# Side-chain replacements in a minibinder against a PTS subunit IIA

## The starting design

The starting design was an 89-residue minibinder whose contacts came from two helices. Its target was PTS lactose/cellobiose transporter subunit IIA from Traorella, or possibly one domain of that protein.

Target sequence: MEDIVMICCQIISKVGEAKSLFVEAMRKARKKEYNNVNELMKKGEQRMLEGQRIHAQMLQKSASKDDNLEINLLLIHSEDQMSSVETISVIAEEYIALCKEIL

Starting binder sequence: SEEDEELEEALESAISRNVGALALALLIYVSAQIIKNIVEKYAGPDDEDAKKIIAILKSIANAAAKIILLLYPYIRYLARLLRKVRRRQ

Structure prediction before any mutation:
């Protein structure tokens, strides 16, 4: 199993978990079910950070070894998923704050 | 190579999508700020509906601003990857 394939799959898995938690938190906030919203957001942030750390470590190791980063379609997909979930996290934070303010 | 051409196309597509998203976020940010300023100018101090509209517009602008800050460095990163792929050809 290639290291970069496993790393990219780990990134996708971690940010995917984060996305699910952010979406669930937004759904609960919209329904005024706030009892777990903060915990869901904290867990989602933790999963997103885990994916970001894996990605950063991959980039750091590539630079340290004097190797060119292996660029492939799976890497591009993993980075796109990470960027998408980072965007969702921002939307979730603002949406939940807005729900609490006006609902 | 054929593989490098596929990578170049994927990176060009990713850049195009993210530049589009950045442009949209900028439009949303500017529009939300303009509308907010108009509502603030014409609303009375006790207009509760205006207060809610302002809160919504602030939230939209805040999200858009943060998305712009996320997308800009990501687009630069993708551009660097694209240059690396093109140099291999």
């Amino acid at each position: 199993m290639e290291d970069i394939v496993m790393i990219c799959c780990q990134i996708i898995s971690k940010v995917g978990e984060a996305k699910s938690l952010f979406v669930e938190a937004m759904r609960k906030a919209r329904k005024k079910e706030y009892n777990n919203v903060n915990e869901l957001m904290k867990k989602g942030e933790q999963r997103m950070l885990e994916g970001q750390r894996i990605h950063a470590q991959m980039l750091q190791k590539s630079a340290s070894k004097d190797d060119n980063l292996e660029i492939n379609l799976l890497l591009i997909h993993s980075e796109d998923q990470m960027s998408s979930v980072e965007t969702i996290s921002v939307i979730a934070e603002e949406y939940i704050a807005l729900c609490k303010e006006i609902l | 190579s054929e593989e490098d051409e596929e990578l170049e196309e994927a990176l060009e597509s990713a850049i195009s999508r993210n530049v589009g998203a950045l442009a949209l976020a900028l439009l949303i940010y500017v529009s939300a700020q303009i509308i907010k300023n108009i509502v603030e100018k014409y609303a009375g101090p006790d207009d509760e509906d205006a207060k809610k509209i302002i809160a919504i517009l602030k939230s939209i602008a805040n999200a858009a601003a943060k998305i712009i800050l996320l997308l800009y460095p990501y687009i630069r990163y993708l551009a660097r990857l694209l240059r690396k792929v093109r140099r291999r050809q």

All structures and binding effects described here were computed, and none was measured.

On the binder's first helix, Leu7 lay against the target loop at Ile71 and Asn72 and the adjoining Leu73. Binder Leu11 touched target Ile76, and binder Arg17 formed a salt bridge with target Asp80. The second helix ran from the target's Leu98 and Ile102, past Glu94, Val90, Glu86 and Glu79, to Ile71.

Each design carried a single replacement and was compared with the current lead, initially the starting design.

## Contacts along both helices

The first design changed binder leucine 11, which rested on target Ile76, to isoleucine. This variant was predicted to be about as effective a binder as the current lead, which stayed in place. Ile11 kept the Ile76 contact, and binder Lys84 gained a salt bridge with target Asp67. The two side chains are equal in size and similarly hydrophobic, so they probably covered Ile76 about equally well.

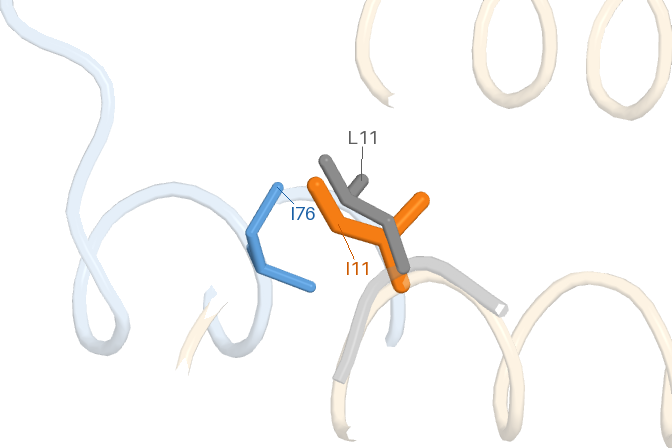
Leucine 11 to isoleucine beside target Ile76, with the old side chain in gray, the new one in orange and the target in blue. Each close-up shows one of several predicted models, with close polar atoms joined by dashes; the description keeps to bonds found in a majority of the models.

Binder lysine 52, which only grazed target Ile102, was changed to leucine. The variant bound much worse in the prediction. Leu52 settled against Ile102, but binder Ile56 lost its own contact with that residue. The new leucine may have displaced an existing hydrophobic contact instead of adding to it, though that hardly explained so large a drop.

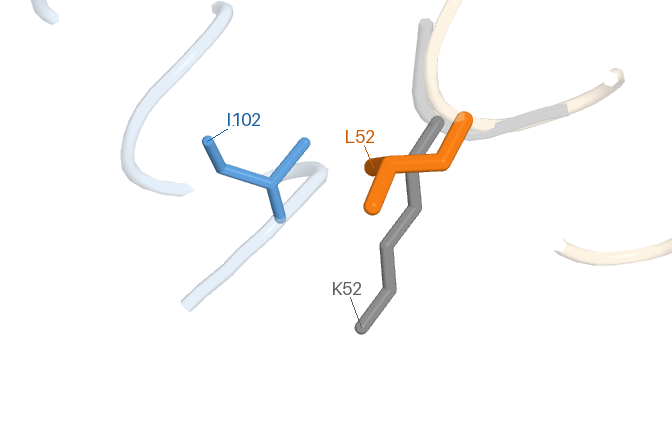
Lysine 52 to leucine, with target Ile102.

Next came binder alanine 63 to valine, at a position lying against target Glu94. Predicted binding went down. Val63 still touched Glu94 and binder Ser59 now leaned on it, but Ser59 lost its hydrogen bond to the Glu94 backbone. Binder Asn62 and Lys66 also lost their contact and salt bridge, respectively, with that glutamate. The branched side chain probably took up room that these polar partners needed.

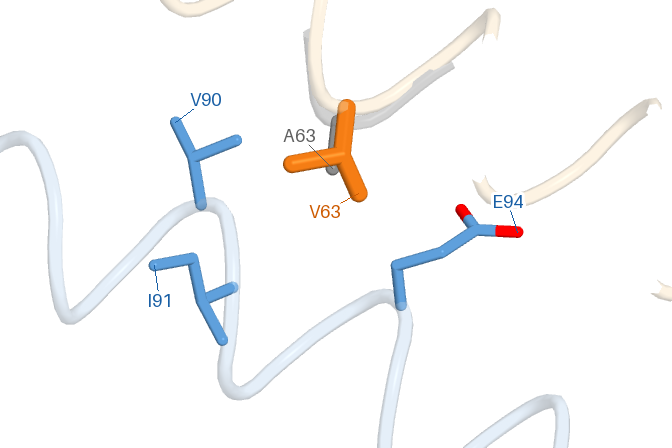
Alanine 63 to valine, with target Val90, Ile91 and Glu94.

Binder leucine 70, in contact with target Glu86, was replaced by phenylalanine. The change was expected to leave the binder far less able to bind. No reliable bound arrangement emerged, so there were no new contacts to read. A rigid ring may have been too bulky for the space between the helices.

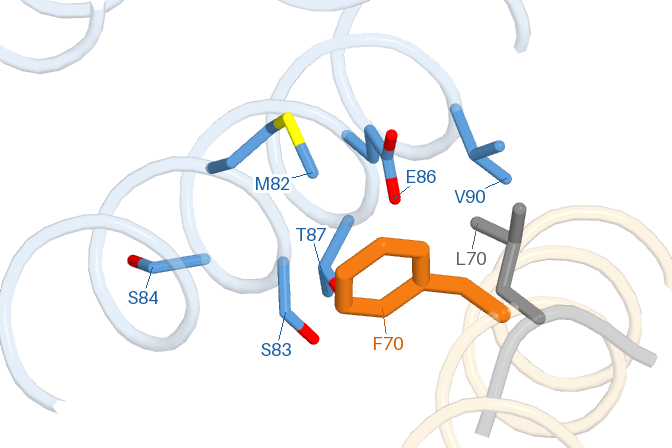
Leucine 70 to phenylalanine, overlaid on the earlier design's pose, with target Ser83, Glu86, Thr87 and Val90 among the residues drawn.

## Around target Ile76 and the neighboring helix surface

Binder alanine 14 had no consistent contact with the target. When it was changed to arginine, the model showed tighter binding, and this design became the current lead. Arg14 reached target Ile76, while binder Arg17 lost its salt bridge with target Asp80. Arginine's long carbon chain could cover a hydrophobic surface beyond alanine's reach, and its charged tip probably suited the acidic surroundings.

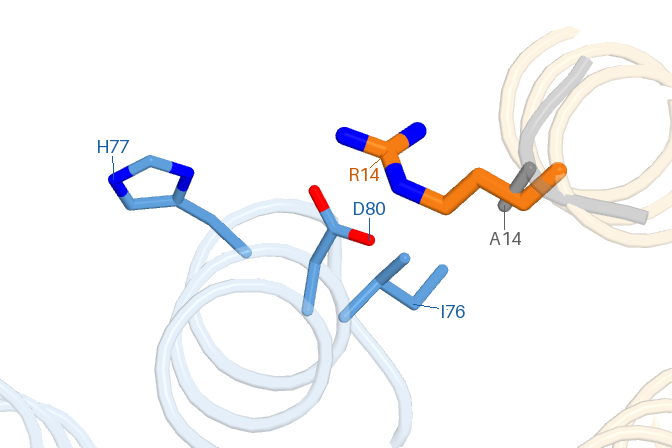
Alanine 14 to arginine, with target Ile76, His77 and Asp80.

With Arg14 carried forward, binder leucine 11, a partner of target Ile76, was changed to glycine. The variant showed much poorer predicted binding and could not be placed on the target with confidence. Glycine has no side chain to cover Ile76 and also tends to destabilize helices, and either effect could have contributed.

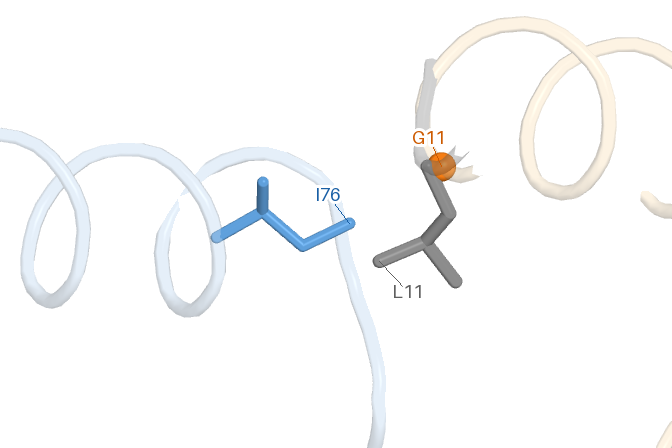
Leucine 11 to glycine, overlaid on the earlier design's pose, with target Ile76.

Binder leucine 70 to tryptophan revisited the contact with target Glu86. As a variant of the current lead, it was computed to be a far weaker binder. Trp70 touched Glu86 and Ser83 on the target and hydrogen-bonded to the serine, and binder Arg17 regained its salt bridge with target Asp80. However, binder Ile67 came away from target Ile91, and binder Tyr74 lost its hydrogen bond to the Asp80 backbone. As with phenylalanine, a large ring seemed to fit badly, here making contacts at its neighbors' expense.

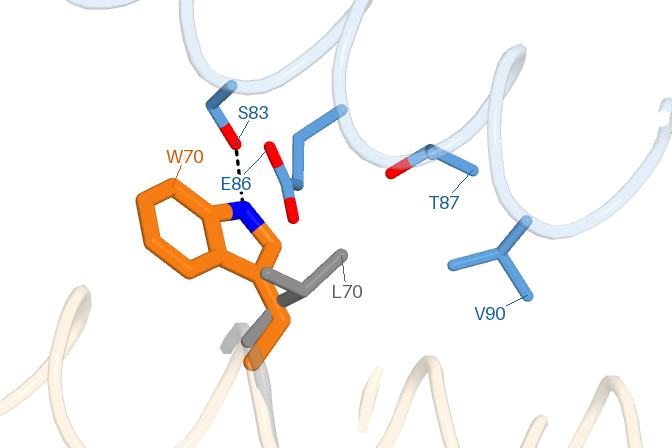
Leucine 70 to tryptophan, with target Ser83, Glu86, Thr87 and Val90.

## The two ends and the middle of the second helix

Binder isoleucine 56, which sat against target Leu98 and Ile102, was changed to lysine. This variant was predicted to bind much worse, and it yielded no trustworthy complex. A charged group was probably a poor substitute on a patch formed by hydrophobic side chains.

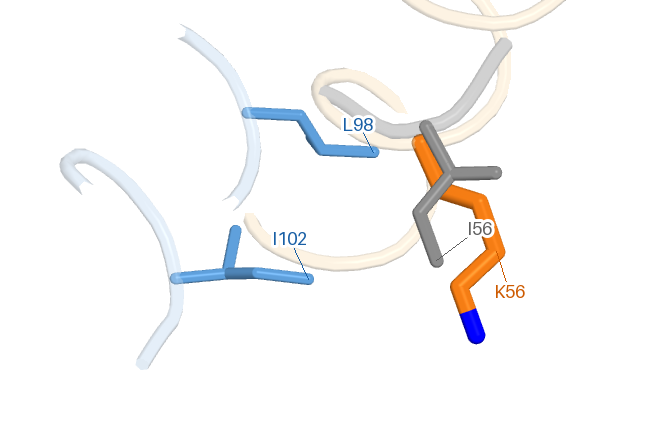
Isoleucine 56 to lysine, overlaid on the earlier design's pose, with target Leu98 and Ile102.

Across on the first helix, binder arginine 14 lay on target Ile76 and was changed to asparagine. Computed binding fell sharply, and the binder's position became uncertain. Asparagine is short, neutral and poorly suited to helices, so it likely offered neither arginine's reach nor its attraction to the acidic surface.

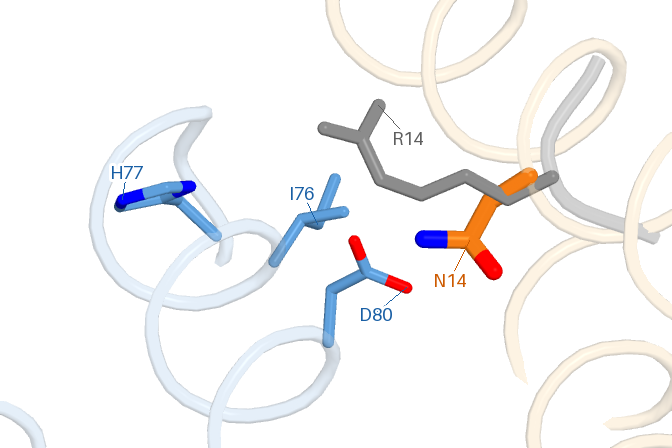
Arginine 14 to asparagine, overlaid on the earlier design's pose, with target Ile76, His77 and Asp80.

Binder tyrosine 74 touched target Glu79 and Ser83 and hydrogen-bonded to the backbone of Asp80. Replacing it with methionine was expected to leave the binder less able to bind. Met74 only brushed Ser83, and binder Arg14 shifted from target Ile76 to a salt bridge with Asp80. Methionine apparently could not reproduce tyrosine's combination of a broad ring and a hydrogen-bonding tip.

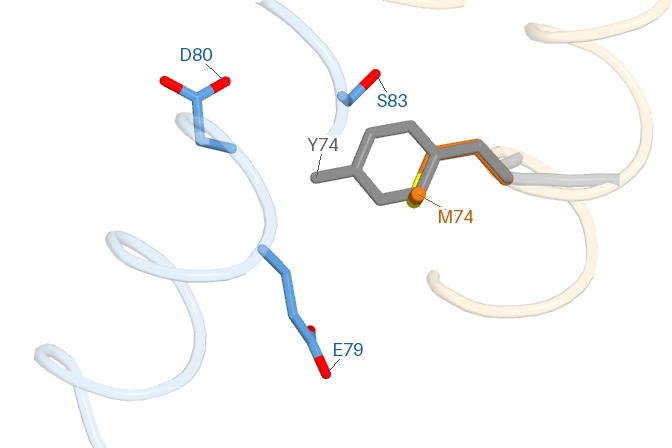
Tyrosine 74 to methionine, with target Glu79, Asp80 and Ser83.

Binder alanine 63, beside target Glu94, was then changed to leucine. The prediction was for much looser binding. Leu63 touched target Val90 and Ile91 instead of Glu94, and the salt bridge from binder Arg17 to target Asp80 returned. Binder Ser59 lost its backbone hydrogen bond to Glu94, Asn62 lost its contact there, and Ile67 left target Ile91. Together with valine, this suggested a tight spot where the cost rose with side-chain size.

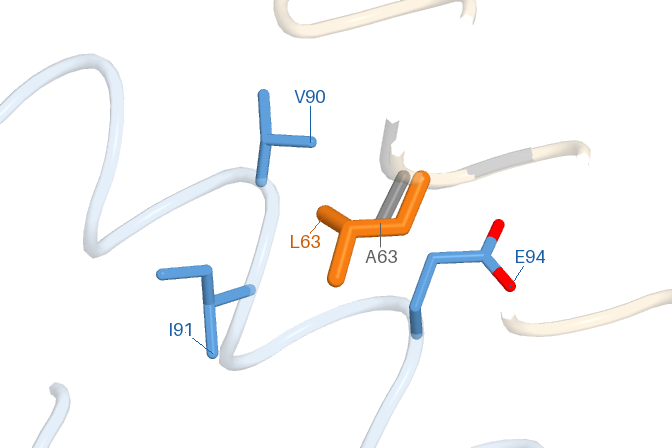
Alanine 63 to leucine, with target Val90, Ile91 and Glu94.

## The surface from target Ile76 to Glu86

Binder leucine 70, resting on target Glu86, was shortened to valine. This variant showed poorer binding in the model. Val70 kept the Glu86 contact, while target Asp80 gained a salt bridge from binder Arg14 and closer contact, including a hydrogen bond, from binder Tyr74. These gains did not explain the decline. Valine may have underfilled a space that the aromatic rings had overfilled.

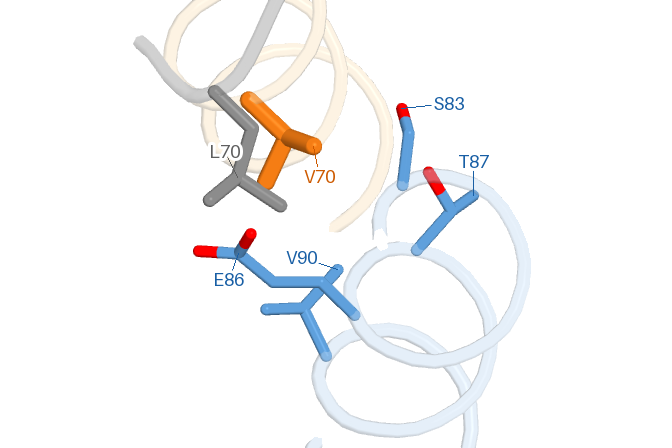
Leucine 70 to valine, with target Ser83, Glu86, Thr87 and Val90.

Binder tyrosine 74, the partner of target Glu79, Asp80 and Ser83, was changed to lysine. The result was a weaker predicted binder than the current lead. Lys74 touched only Ser83, and binder Arg14 gained contact with Asp80. The lysine formed no salt bridge with either acid, so a positive charge seemed no substitute for tyrosine's fit.

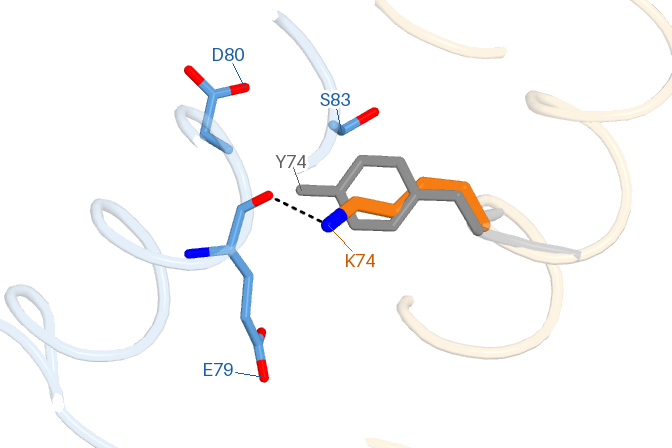
Tyrosine 74 to lysine, with target Glu79, Asp80 and Ser83.

Binder tyrosine 74 to phenylalanine kept the ring that had met target Glu79 and Ser83 but removed the hydroxyl. The variant was computed to bind far worse, with no dependable placement on the target. Loss of the hydrogen bond to the target's Asp80 backbone was a plausible cause, shared by all the replacements here. The contacts did not show why phenylalanine fared worse than flexible methionine or lysine.

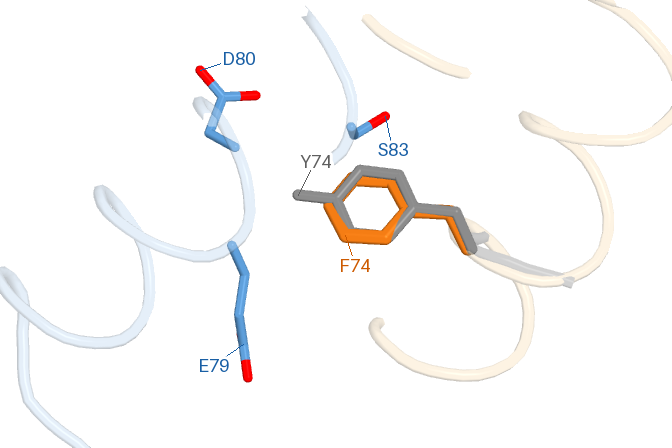
Tyrosine 74 to phenylalanine, overlaid on the earlier design's pose, with target Glu79, Asp80 and Ser83.

Binder arginine 14, in contact with target Ile76, was changed to leucine. Predicted binding dropped steeply, and no convincing complex was found. Hydrophobicity alone was apparently not enough beside Ile76. Alanine, asparagine and leucine all lacked arginine's length and charge, and these designs could not separate the two properties.

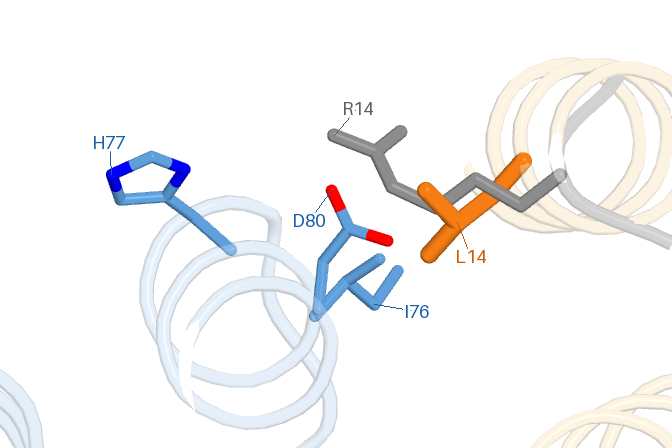
Arginine 14 to leucine, overlaid on the earlier design's pose, with target Ile76, His77 and Asp80.

## The target's Ile71 loop and the helix beyond it

Binder leucine 81, which lay against target Ile71, was changed to phenylalanine. This was expected to leave the binder much less able to bind. Phe81 still touched Ile71, and the only loss was distant, between binder Lys52 and target Ile102. The larger ring may have shifted the helix, but the contacts did not account for the size of the effect.

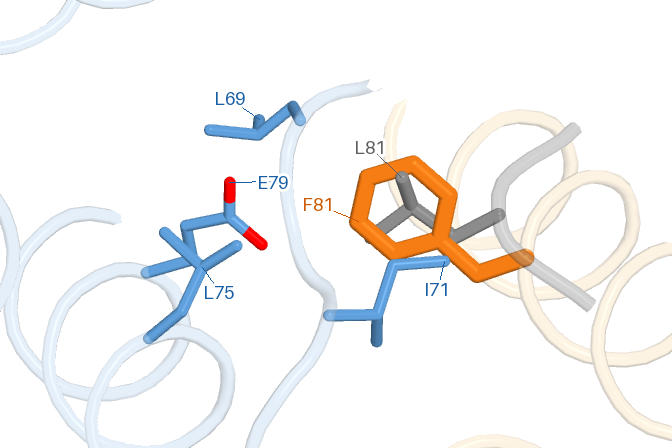
Leucine 81 to phenylalanine, with target Leu69, Ile71, Leu75 and Glu79.

Binder leucine 7 touched target Ile71, Asn72 and Leu73. With valine in its place, the model showed tighter binding, and this design became the current lead. Val7 kept the same partners, binder Arg88 gained a hydrogen bond to the Ile71 backbone, and binder Arg17 recovered its salt bridge with target Asp80. The shorter side chain may have let the loop settle closer to the binder.

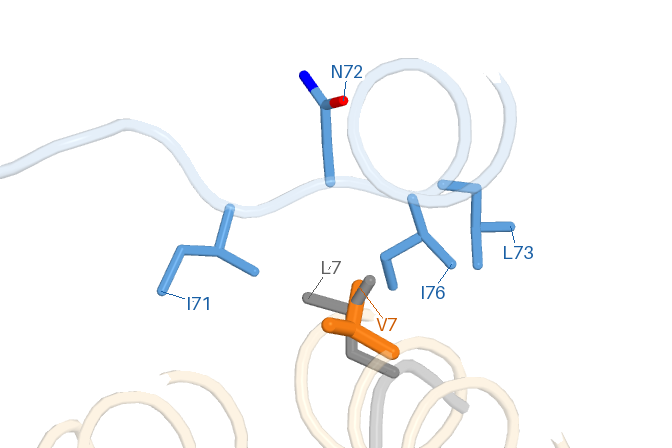
Leucine 7 to valine, with target Ile71, Asn72, Leu73 and Ile76.

With Val7 and Arg14 both retained, binder leucine 11, on target Ile76, was changed to phenylalanine. The variant showed poorer computed binding. Phe11 kept Ile76 and also reached target Ile71, so the contacts alone did not explain the loss. Alongside isoleucine and glycine, it suggested that a medium-sized aliphatic side chain fitted best.

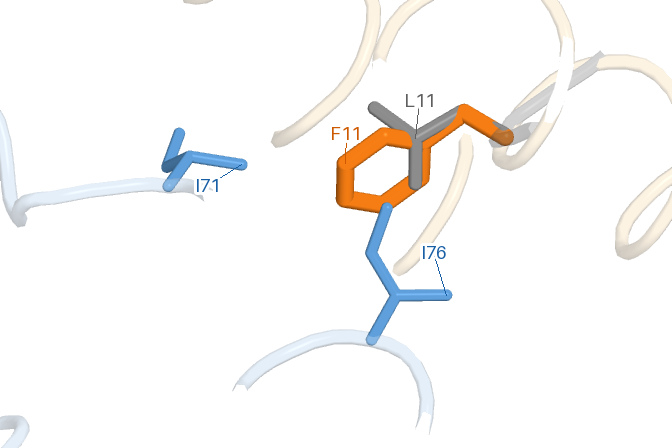
Leucine 11 to phenylalanine, with target Ile71 and Ile76.

Binder leucine 70, against target Glu86, was changed to valine again, now in the presence of Val7. It was once more a weaker predicted binder than the current lead. Val70 still touched Glu86 and binder Tyr74 gained contact with target Asp80, but binder Arg88 lost its hydrogen bond to the target's Ile71 backbone. The same result in both backgrounds supported a preference for leucine's size.

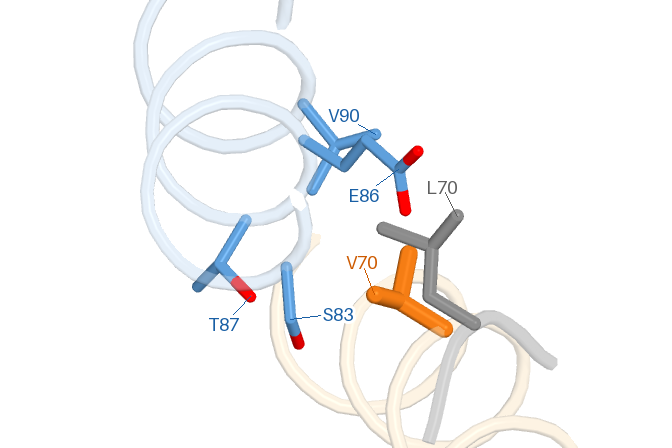
Leucine 70 to valine, with target Ser83, Glu86, Thr87 and Val90.

## The resulting design

The best design overall combined alanine 14 to arginine with leucine 7 to valine. It was predicted to bind far better than the starting design, and its interface was modelled with confidence. In this model, binder Arg14 touched both Ile76 and Asp80 on the target.

Final binder sequence: SEEDEEVEEALESRISRNVGALALALLIYVSAQIIKNIVEKYAGPDDEDAKKIIAILKSIANAAAKIILLLYPYIRYLARLLRKVRRRQ

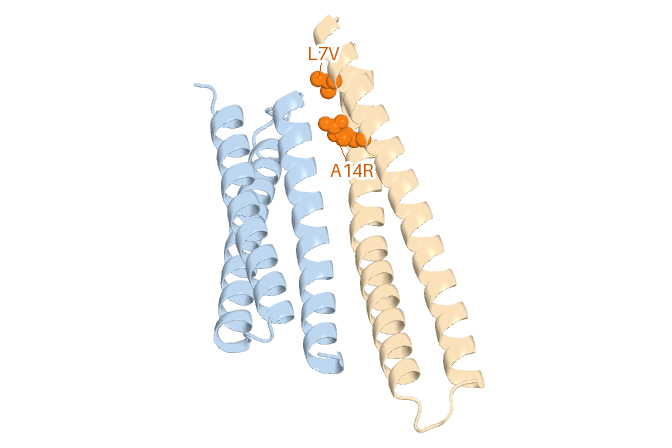
The whole final complex, with the target in pale blue, the binder in pale orange and the side chains that differ from the start as orange spheres.

## What this target wants from a binder

On the binder's first helix, the predictions favored a compact valine at position 7 against the target's Ile71 loop, and leucine or isoleucine at position 11 on target Ile76. Position 14 did best with long, positively charged arginine, spanning target Ile76 and Asp80.

On the second helix, they favored hydrophobic Ile56 against target Leu98 and Ile102, with nearby Lys52 left in place. A small Ala63 appeared to leave room for binder Ser59, Asn62 and Lys66 to engage target Glu94. Leucine suited position 70 at target Glu86 and position 81 at target Ile71. Position 74 called for tyrosine, with both its ring and its hydroxyl, along target Glu79, Asp80 and Ser83. Binder Arg17, Ile67, Tyr77, Lys84, Val85 and Arg88 also contributed contacts but were never varied.

The predictions argued against aromatic rings at binder positions 11, 70 and 81, extra bulk at 63, lysine at 56, and trimming position 11 to glycine or 70 to valine. New contacts alone were a poor guide, since several came with losses at neighboring positions and weaker predicted binding.